# Nanobody designs against a VapC9 PIN-like domain-containing protein from the Asgard group

Target sequence: MVTVQIILDTNIPVLAIEGNFHLHEELERLISQKHEIVFLSACLREMDIIETKGRKLSRAIQLARKILEQIKIIEYDPPDITNVDDIILSYAKKHRPNCVVVTNDKGLKRKLRKEMIPVIFVKTLDHFELIGSID

Starting nanobody, numbered sequentially along the chain: QVQLVESGGGLVRTGGSLRLSCAASGSDSFVNGRKWYRQAPGLQREWIATILVLGNIFYASSVEGRFTGSRENEETVYLYLNNLEPEDTAVYYCEVRDPEEKESYWGQGTQVTVSS

Here is the predicted structure of the unmutated complex.
Amino acid sequence: MVTVQIILDTNIPVLAIEGNFHLHEELERLISQKHEIVFLSACLREMDIIETKGRKLSRAIQLARKILEQIKIIEYDPPDITNVDDIILSYAKKHRPNCVVVTNDKGLKRKLRKEMIPVIFVKTLDHFELIGSID
Amino acid sequence: QVQLVESGGGLVRTGGSLRLSCAASGSDSFVNGRKWYRQAPGLQREWIATILVLGNIFYASSVEGRFTGSRENEETVYLYLNNLEPEDTAVYYCEVRDPEEKESYWGQGTQVTVSS
Repeated sequence: MVTVQIILDTNIPVLAIEGNFHLHEELERLISQKHEIVFLSACLREMDIIETKGRKLSRAIQLARKILEQIKIIEYDPPDITNVDDIILSYAKKHRPNCVVVTNDKGLKRKLRKEMIPVIFVKTLDHFELIGSID
Repeated sequence: QVQLVESGGGLVRTGGSLRLSCAASGSDSFVNGRKWYRQAPGLQREWIATILVLGNIFYASSVEGRFTGSRENEETVYLYLNNLEPEDTAVYYCEVRDPEEKESYWGQGTQVTVSS
């Protein structure tokens, strides 16, 4: 039995705060298989950068970090890849077909779907939708 | 203590375009996104778009494809209204919500009038 990795894009914890929805509950509605939610170390570093860009963004990141306290952080630093979206794509390709990426970034979504990686995104502020299938 | 100011409304012909803006001032505690609503005379207020603090944008089906939101910075968002039709005539409002206090603040609105 293989555990499905639900890989969060950097912005997803912030979207959950702004949408005022329970991240785990919404993911359980879409993913019936055994799963775990993960967040890459590169996304944490990206959050640090975003946090410095303004007081309101810093507050949003602080609230989002509380969500991350209960989420597994994966140390993943592939050589020669510095763009966070490409790091996410690289990690997801290594875990096919037992992963899904949560993102609302159109560019990342397009890259993931080209590689047949399922994508979860926020459709409305109160729930997620899934594109693709999890094997 | 929080003030929202909408601007950019006016009179345009069918098929025309406008850019609305919503500027927030006051408290540093607002981290929630900016929502756009409109209200035509005699009708209920209708949600039309939400622009989140990190720039993600959601639209009502009635305006998707014609209206485009954007965020200039933490305080200011825009709503571009394209291909306007007479049924788009309304007062356009923005709202901001504090996710911690669950308080909503509204602007006074800006009138959009679309003539045939």

All structures and binding effects here are computational predictions, not experimental measurements.

1. What does the replacement P99L do in the nanobody's CDR3? The model rates binding about equally likely, so the starting sequence remains the working design. Leucine rests against the target's Ile17, which proline only grazed, and reaches Leu63. Contacts are lost elsewhere, including the binder's Glu100 against that same Leu63, which may cancel the gain.

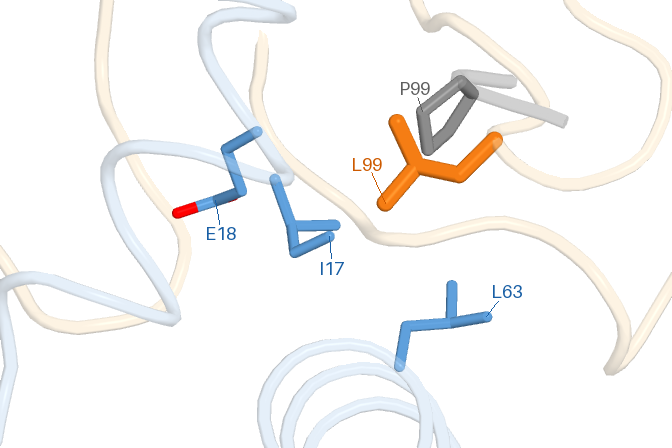
P99L beside target Ile17, Glu18 and Leu63, with the old side chain gray, the new one orange and target residues blue. Throughout, dashed lines are the polar contacts of just the one model drawn; some don't hold up in repeat predictions, and the text doesn't count them.

2. How do V31F and G33H in CDR1 fare with L54H in CDR2? This design is expected to be a weaker binder. Originally, Val31 touches the target's Arg59 and Ala60, Gly33 hydrogen-bonds through its backbone to Glu18, and Leu54 lies against Asn11, Val14 and Leu57. Polar histidine may suit that last, largely hydrophobic patch poorly, but the variant has no reliable placement and no single replacement can be blamed.

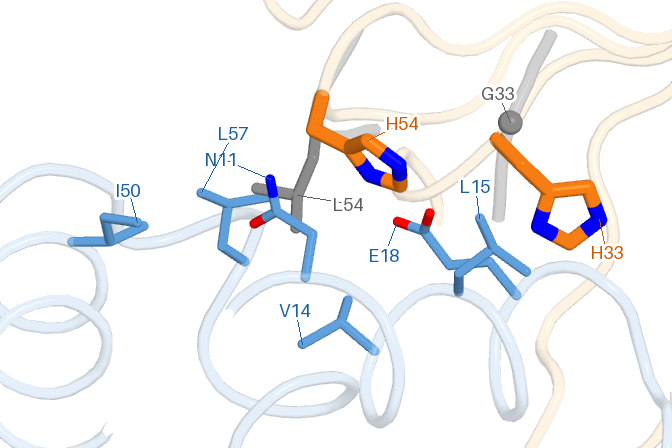
L54H and G33H with target Asn11, Val14, Glu18 and Leu57.

3. What happens with L52K in CDR2? Binding becomes less likely, by the model, and no dependable pose emerges. Leu52 sits against the target's Leu15, Glu18 and Leu125. Although lysine could in principle pair with the glutamate, placing a charge between two leucines probably costs more.

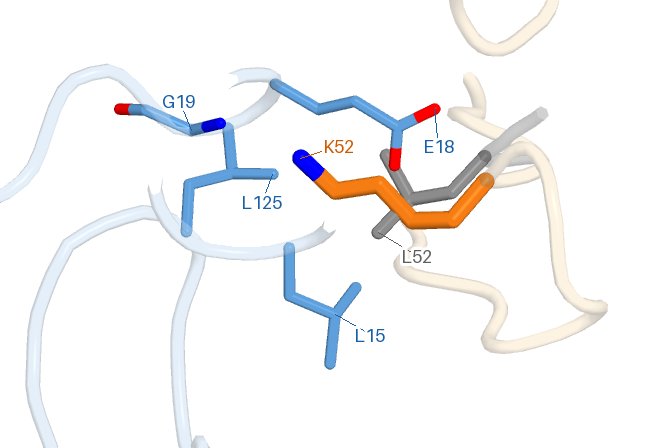
L52K with target Leu15, Glu18 and Leu125.

4. And F58V, further along CDR2? The prediction is a weaker binder, with an uncertain position on the target. Phe58 covers the target's Val122 and Leu125. Valine is also hydrophobic, but may be too short to reach them.

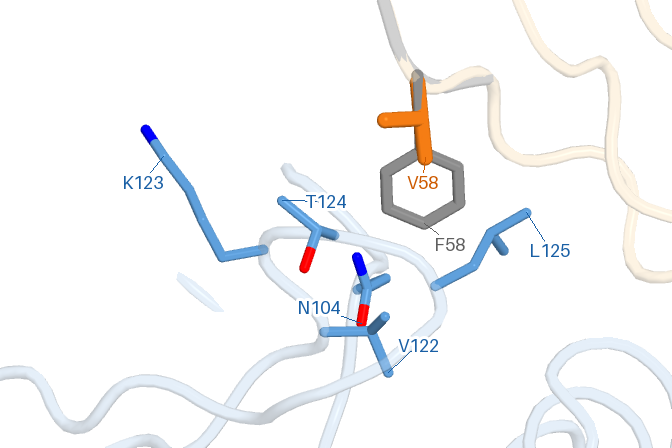
F58V, overlaid on the earlier pose, near target Val122 and Leu125.

5. What follows from S27R, D28R and G33A in CDR1, plus E100D in CDR3? By the model, this design is less likely to bind. The binder's Asp28 and Glu100 form salt bridges with the target's Arg55 and Arg59, respectively. Reversing one charge, shortening the other side chain and adding arginine near the target's Lys56 could all hurt, but no trustworthy pose shows which matters.

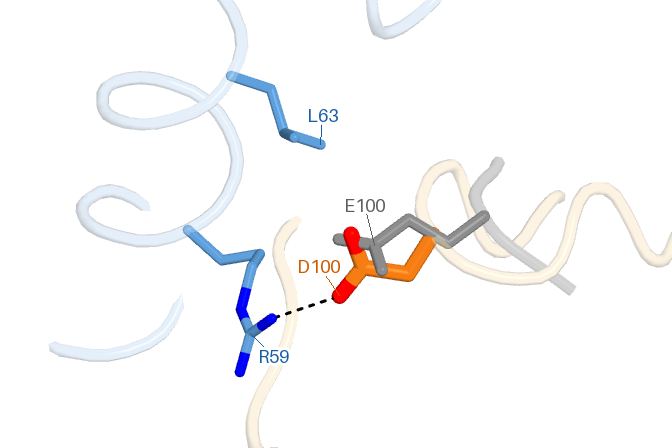
E100D with target Arg59 and Leu63.

6. How does the binder respond to G33E, F58D, R97S and K102Y? It is expected to bind more weakly, and cannot be placed with confidence. Plausibly, Glu33 repels the target's Glu18, while Asp58 brings charge to the hydrophobic Val122 and Leu125. The original Arg97 and Lys102 only brush the target's Asn20.

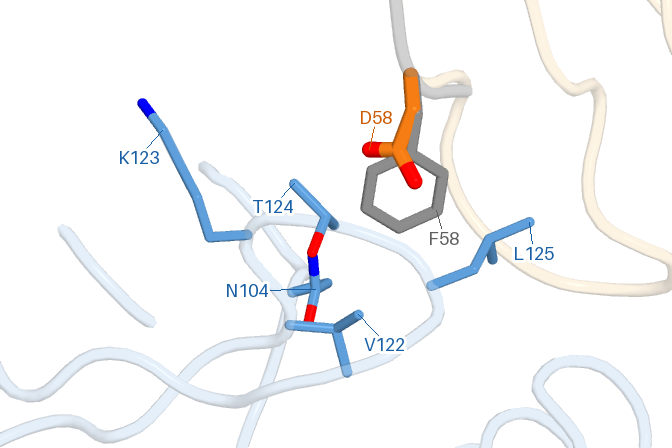
F58D, overlaid on the earlier pose, near target Val122 and Leu125.

7. What about F30Y, V31S, N32G and F58L? The model makes this design less likely to bind and leaves its pose unresolved. Serine offers less surface than Val31 did to the target's Arg59 and Ala60, and leucine less than Phe58 did to Val122 and Leu125. The individual effects cannot be separated.

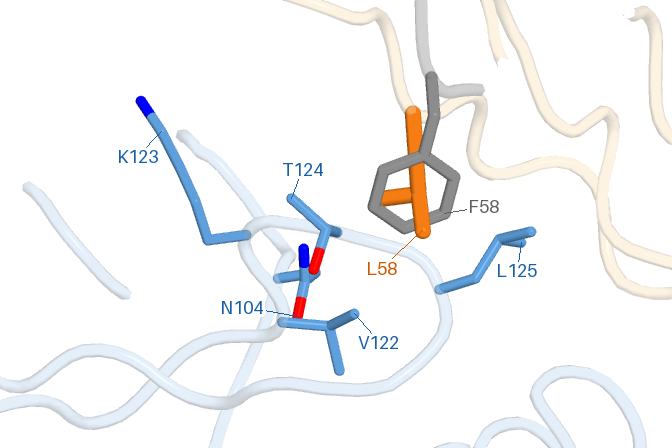
F58L with target Val122, Thr124 and Leu125.

8. How do T50V, L52G and N56M fare together in CDR2? A weaker binder is expected, again without a credible pose. Glycine removes the side chain that met the target's Leu15, Glu18 and Leu125, a plausible but unisolated cause. Thr50 also touched the target's Leu125, while Asn56 only skimmed Asn11 and Asn104.

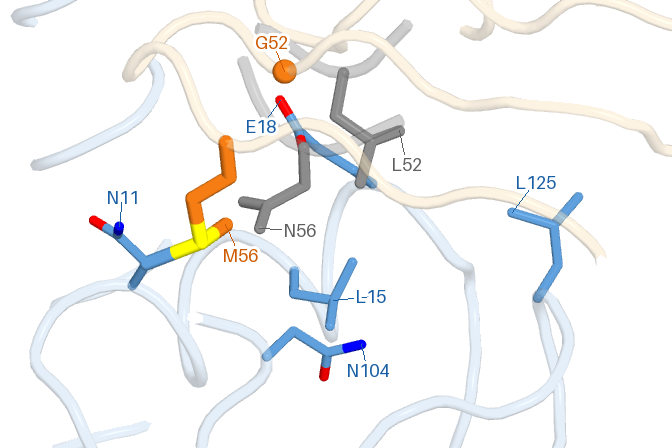
N56M and L52G with target Asn11, Leu15, Glu18 and Leu125.

9. What is the effect of L52R, N56Y, R97L and K102I? Binding is less likely, by the model, and the complex is poorly defined. Arg52, like lysine earlier, would put a charge beside the target's Leu15 and Leu125. The other replacements alter marginal contacts, though they may contribute too.

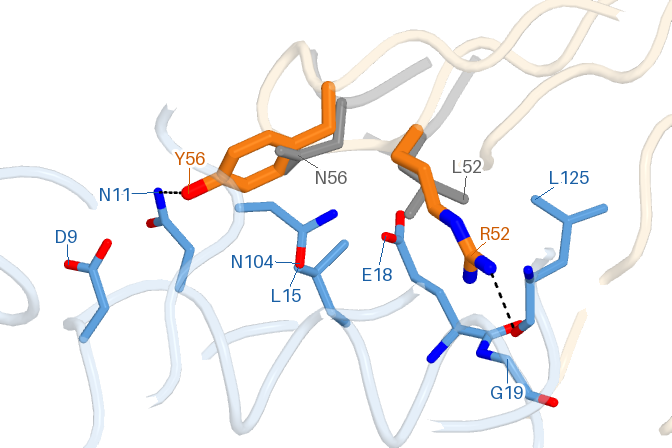
L52R and N56Y with target Asn11, Leu15, Glu18 and Leu125.

10. What does T50S do in CDR2? Expected binding is about the same, and the replacement is not kept. Without threonine's methyl group, the side chain only grazes the target's Leu125, suggesting that this contact contributes little.

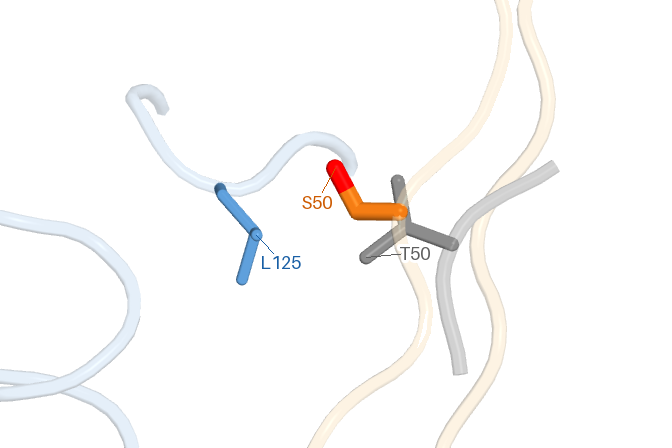
T50S beside target Leu125.

11. What comes of combining L52F, L54I and P99L? This is expected to be a stronger binder, and it becomes the working design. Phe52 keeps contact with the target's Leu15 and Glu18, trading Leu125 for Gly19. Ile54 preserves leucine's packing and adds a backbone hydrogen bond to Glu18, while Leu99 meets Ile17. Since P99L alone was neutral, the CDR2 pair may matter more, but neither is tried separately.

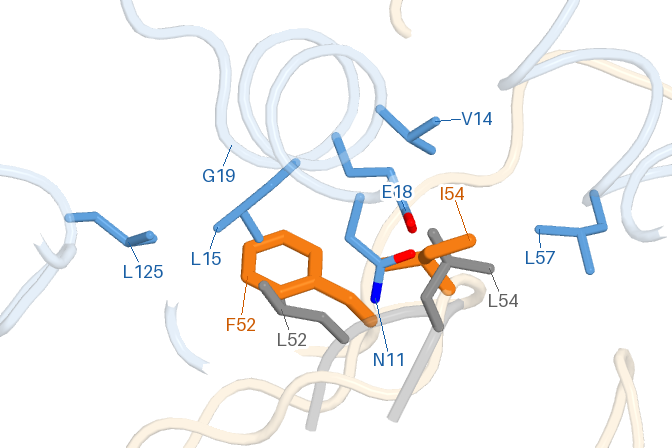
L54I and L52F with target Val14, Leu15, Glu18, Gly19 and Leu57.

12. How does V53L in CDR2 compare? The model finds it more likely to bind, so it is carried forward. Leucine retains valine's backbone hydrogen bond to the target's Glu18 and its contacts with Glu18 and Leu57, and also reaches Lys56. That extra reach apparently outweighs losing the bond from the binder's Gly33 to Glu18.

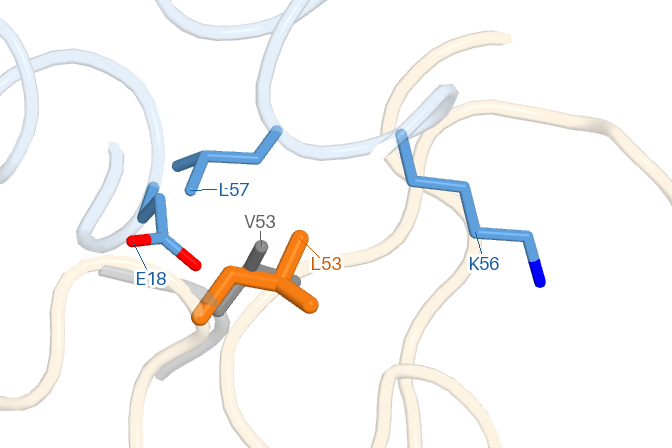
V53L with target Glu18, Lys56 and Leu57.

13. What happens with S29F, V31P and G33A in CDR1, plus F58L? The result is expected to be a stronger binder, and all are kept. Ser29 and Val31 have no steady contacts in the preceding design; now Phe29's backbone hydrogen-bonds to the target's Lys56, and Pro31 leans on that lysine. Ala33 nestles against Glu18. Leu58 keeps Val122, exchanging Leu15 and Lys123 for Thr124. The binder's Lys35 and Trp47 gain contacts, while Asp28 loses its salt bridge. Credit cannot be divided, but G33A and F58L, both in weaker designs earlier, are evidently tolerated here.

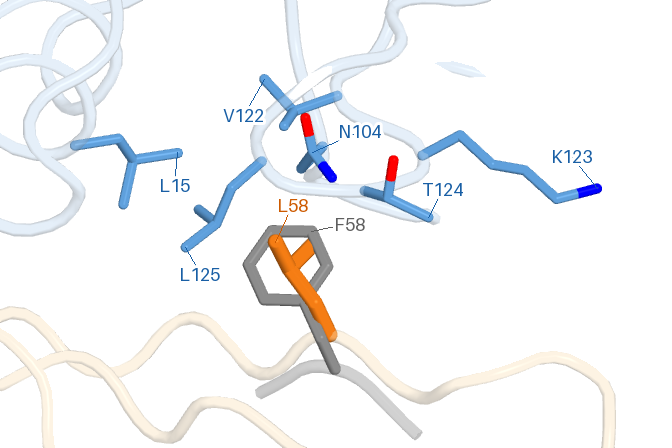
F58L with target Leu15, Val122, Lys123 and Thr124.

14. What does N32G do by itself in CDR1? It makes binding more likely, by the model, and joins the working design. Asn32 touched the target's Glu18 and hydrogen-bonded to its backbone, whereas glycine hardly reaches it. The binder's Leu53 regains contact with Glu18, though Leu58 leaves Thr124. These contacts do not clearly explain the gain; glycine may let the loop settle more comfortably.

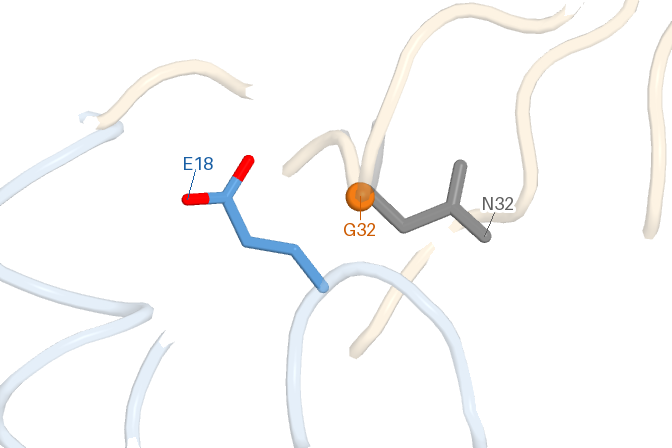
N32G beside target Glu18.

15. How does R97L fare alone in CDR3? The predicted likelihood of binding is essentially unchanged, and arginine stays. Both side chains lie against the target's Asn20, so the charge seems unnecessary there.

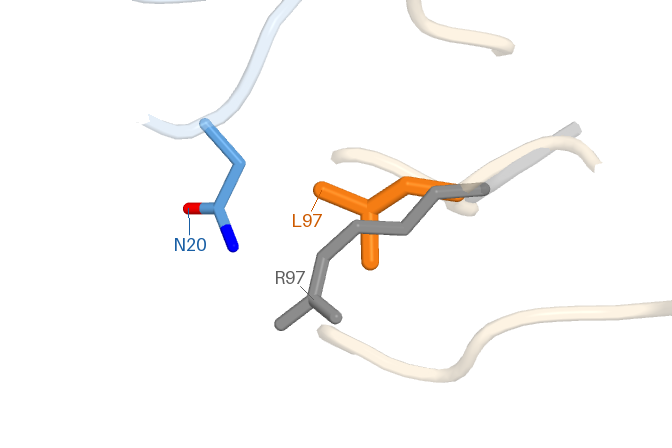
R97L beside target Asn20.

16. What does A33N do in CDR1? It is expected to be a much weaker binder and is discarded. Asparagine keeps the backbone-to-backbone hydrogen bond with the target's Glu18 and adds a hydrogen bond to Asp126, but loses alanine's packing against Glu18. The binder's Leu53 also leaves Glu18, Phe29 loses its bond to Lys56, and Arg97 leaves Asn20, while Phe30 gains Ala60 and Leu63. The larger, polar side chain probably shifts the loop, at a cost the new contacts cannot repay.

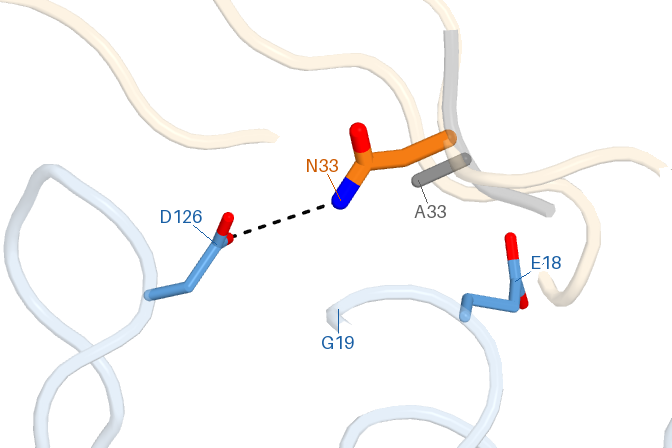
A33N with target Glu18, Gly19 and Asp126.

The best overall is design 14, expected to be a much stronger binder than the start, with a confidently modelled interface: QVQLVESGGGLVRTGGSLRLSCAASGSDFFPGARKWYRQAPGLQREWIATIFLIGNILYASSVEGRFTGSRENEETVYLYLNNLEPEDTAVYYCEVRDLEEKESYWGQGTQVTVSS

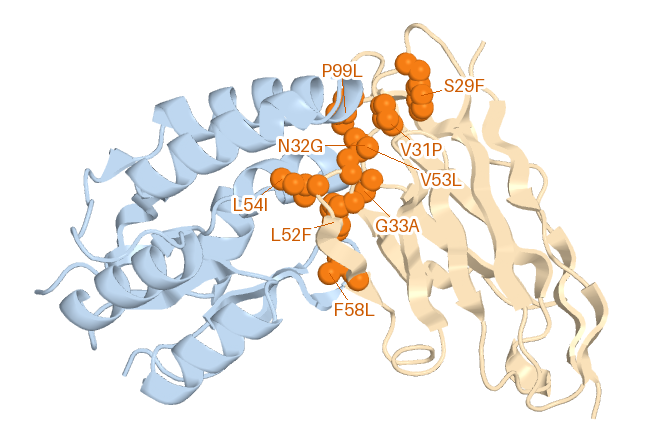
The final complex, with the target pale blue, the binder pale orange and side chains that differ from the start as orange spheres.

The predictions favor a binder that surrounds the target's Glu18 with backbone hydrogen bonds, here from Ala33, Leu53 and Ile54. They favor hydrophobic CDR2 side chains: Phe52 against the target's Leu15, Leu53 against Lys56 and Leu57, Ile54 against Val14, Ile50 and Leu57, and Leu58 against Val122. In CDR1, the preferred residues are small, glycine at 32 and alanine at 33, with Phe29 and Pro31 beside the target's Lys56.

The favored design also retains hydrogen bonds from framework Glu74 to the backbone of the target's Arg55, Lys56 and Leu57, and a salt bridge from Glu100 to Arg59, though neither is tested alone. Binder positions 50, 97 and 99 appear tolerant of the replacements tried. The predictions argue against lysine at 52, valine at 58 and asparagine at 33 and, less certainly, against arginine or glycine at 52 and acidic side chains at 33 or 58.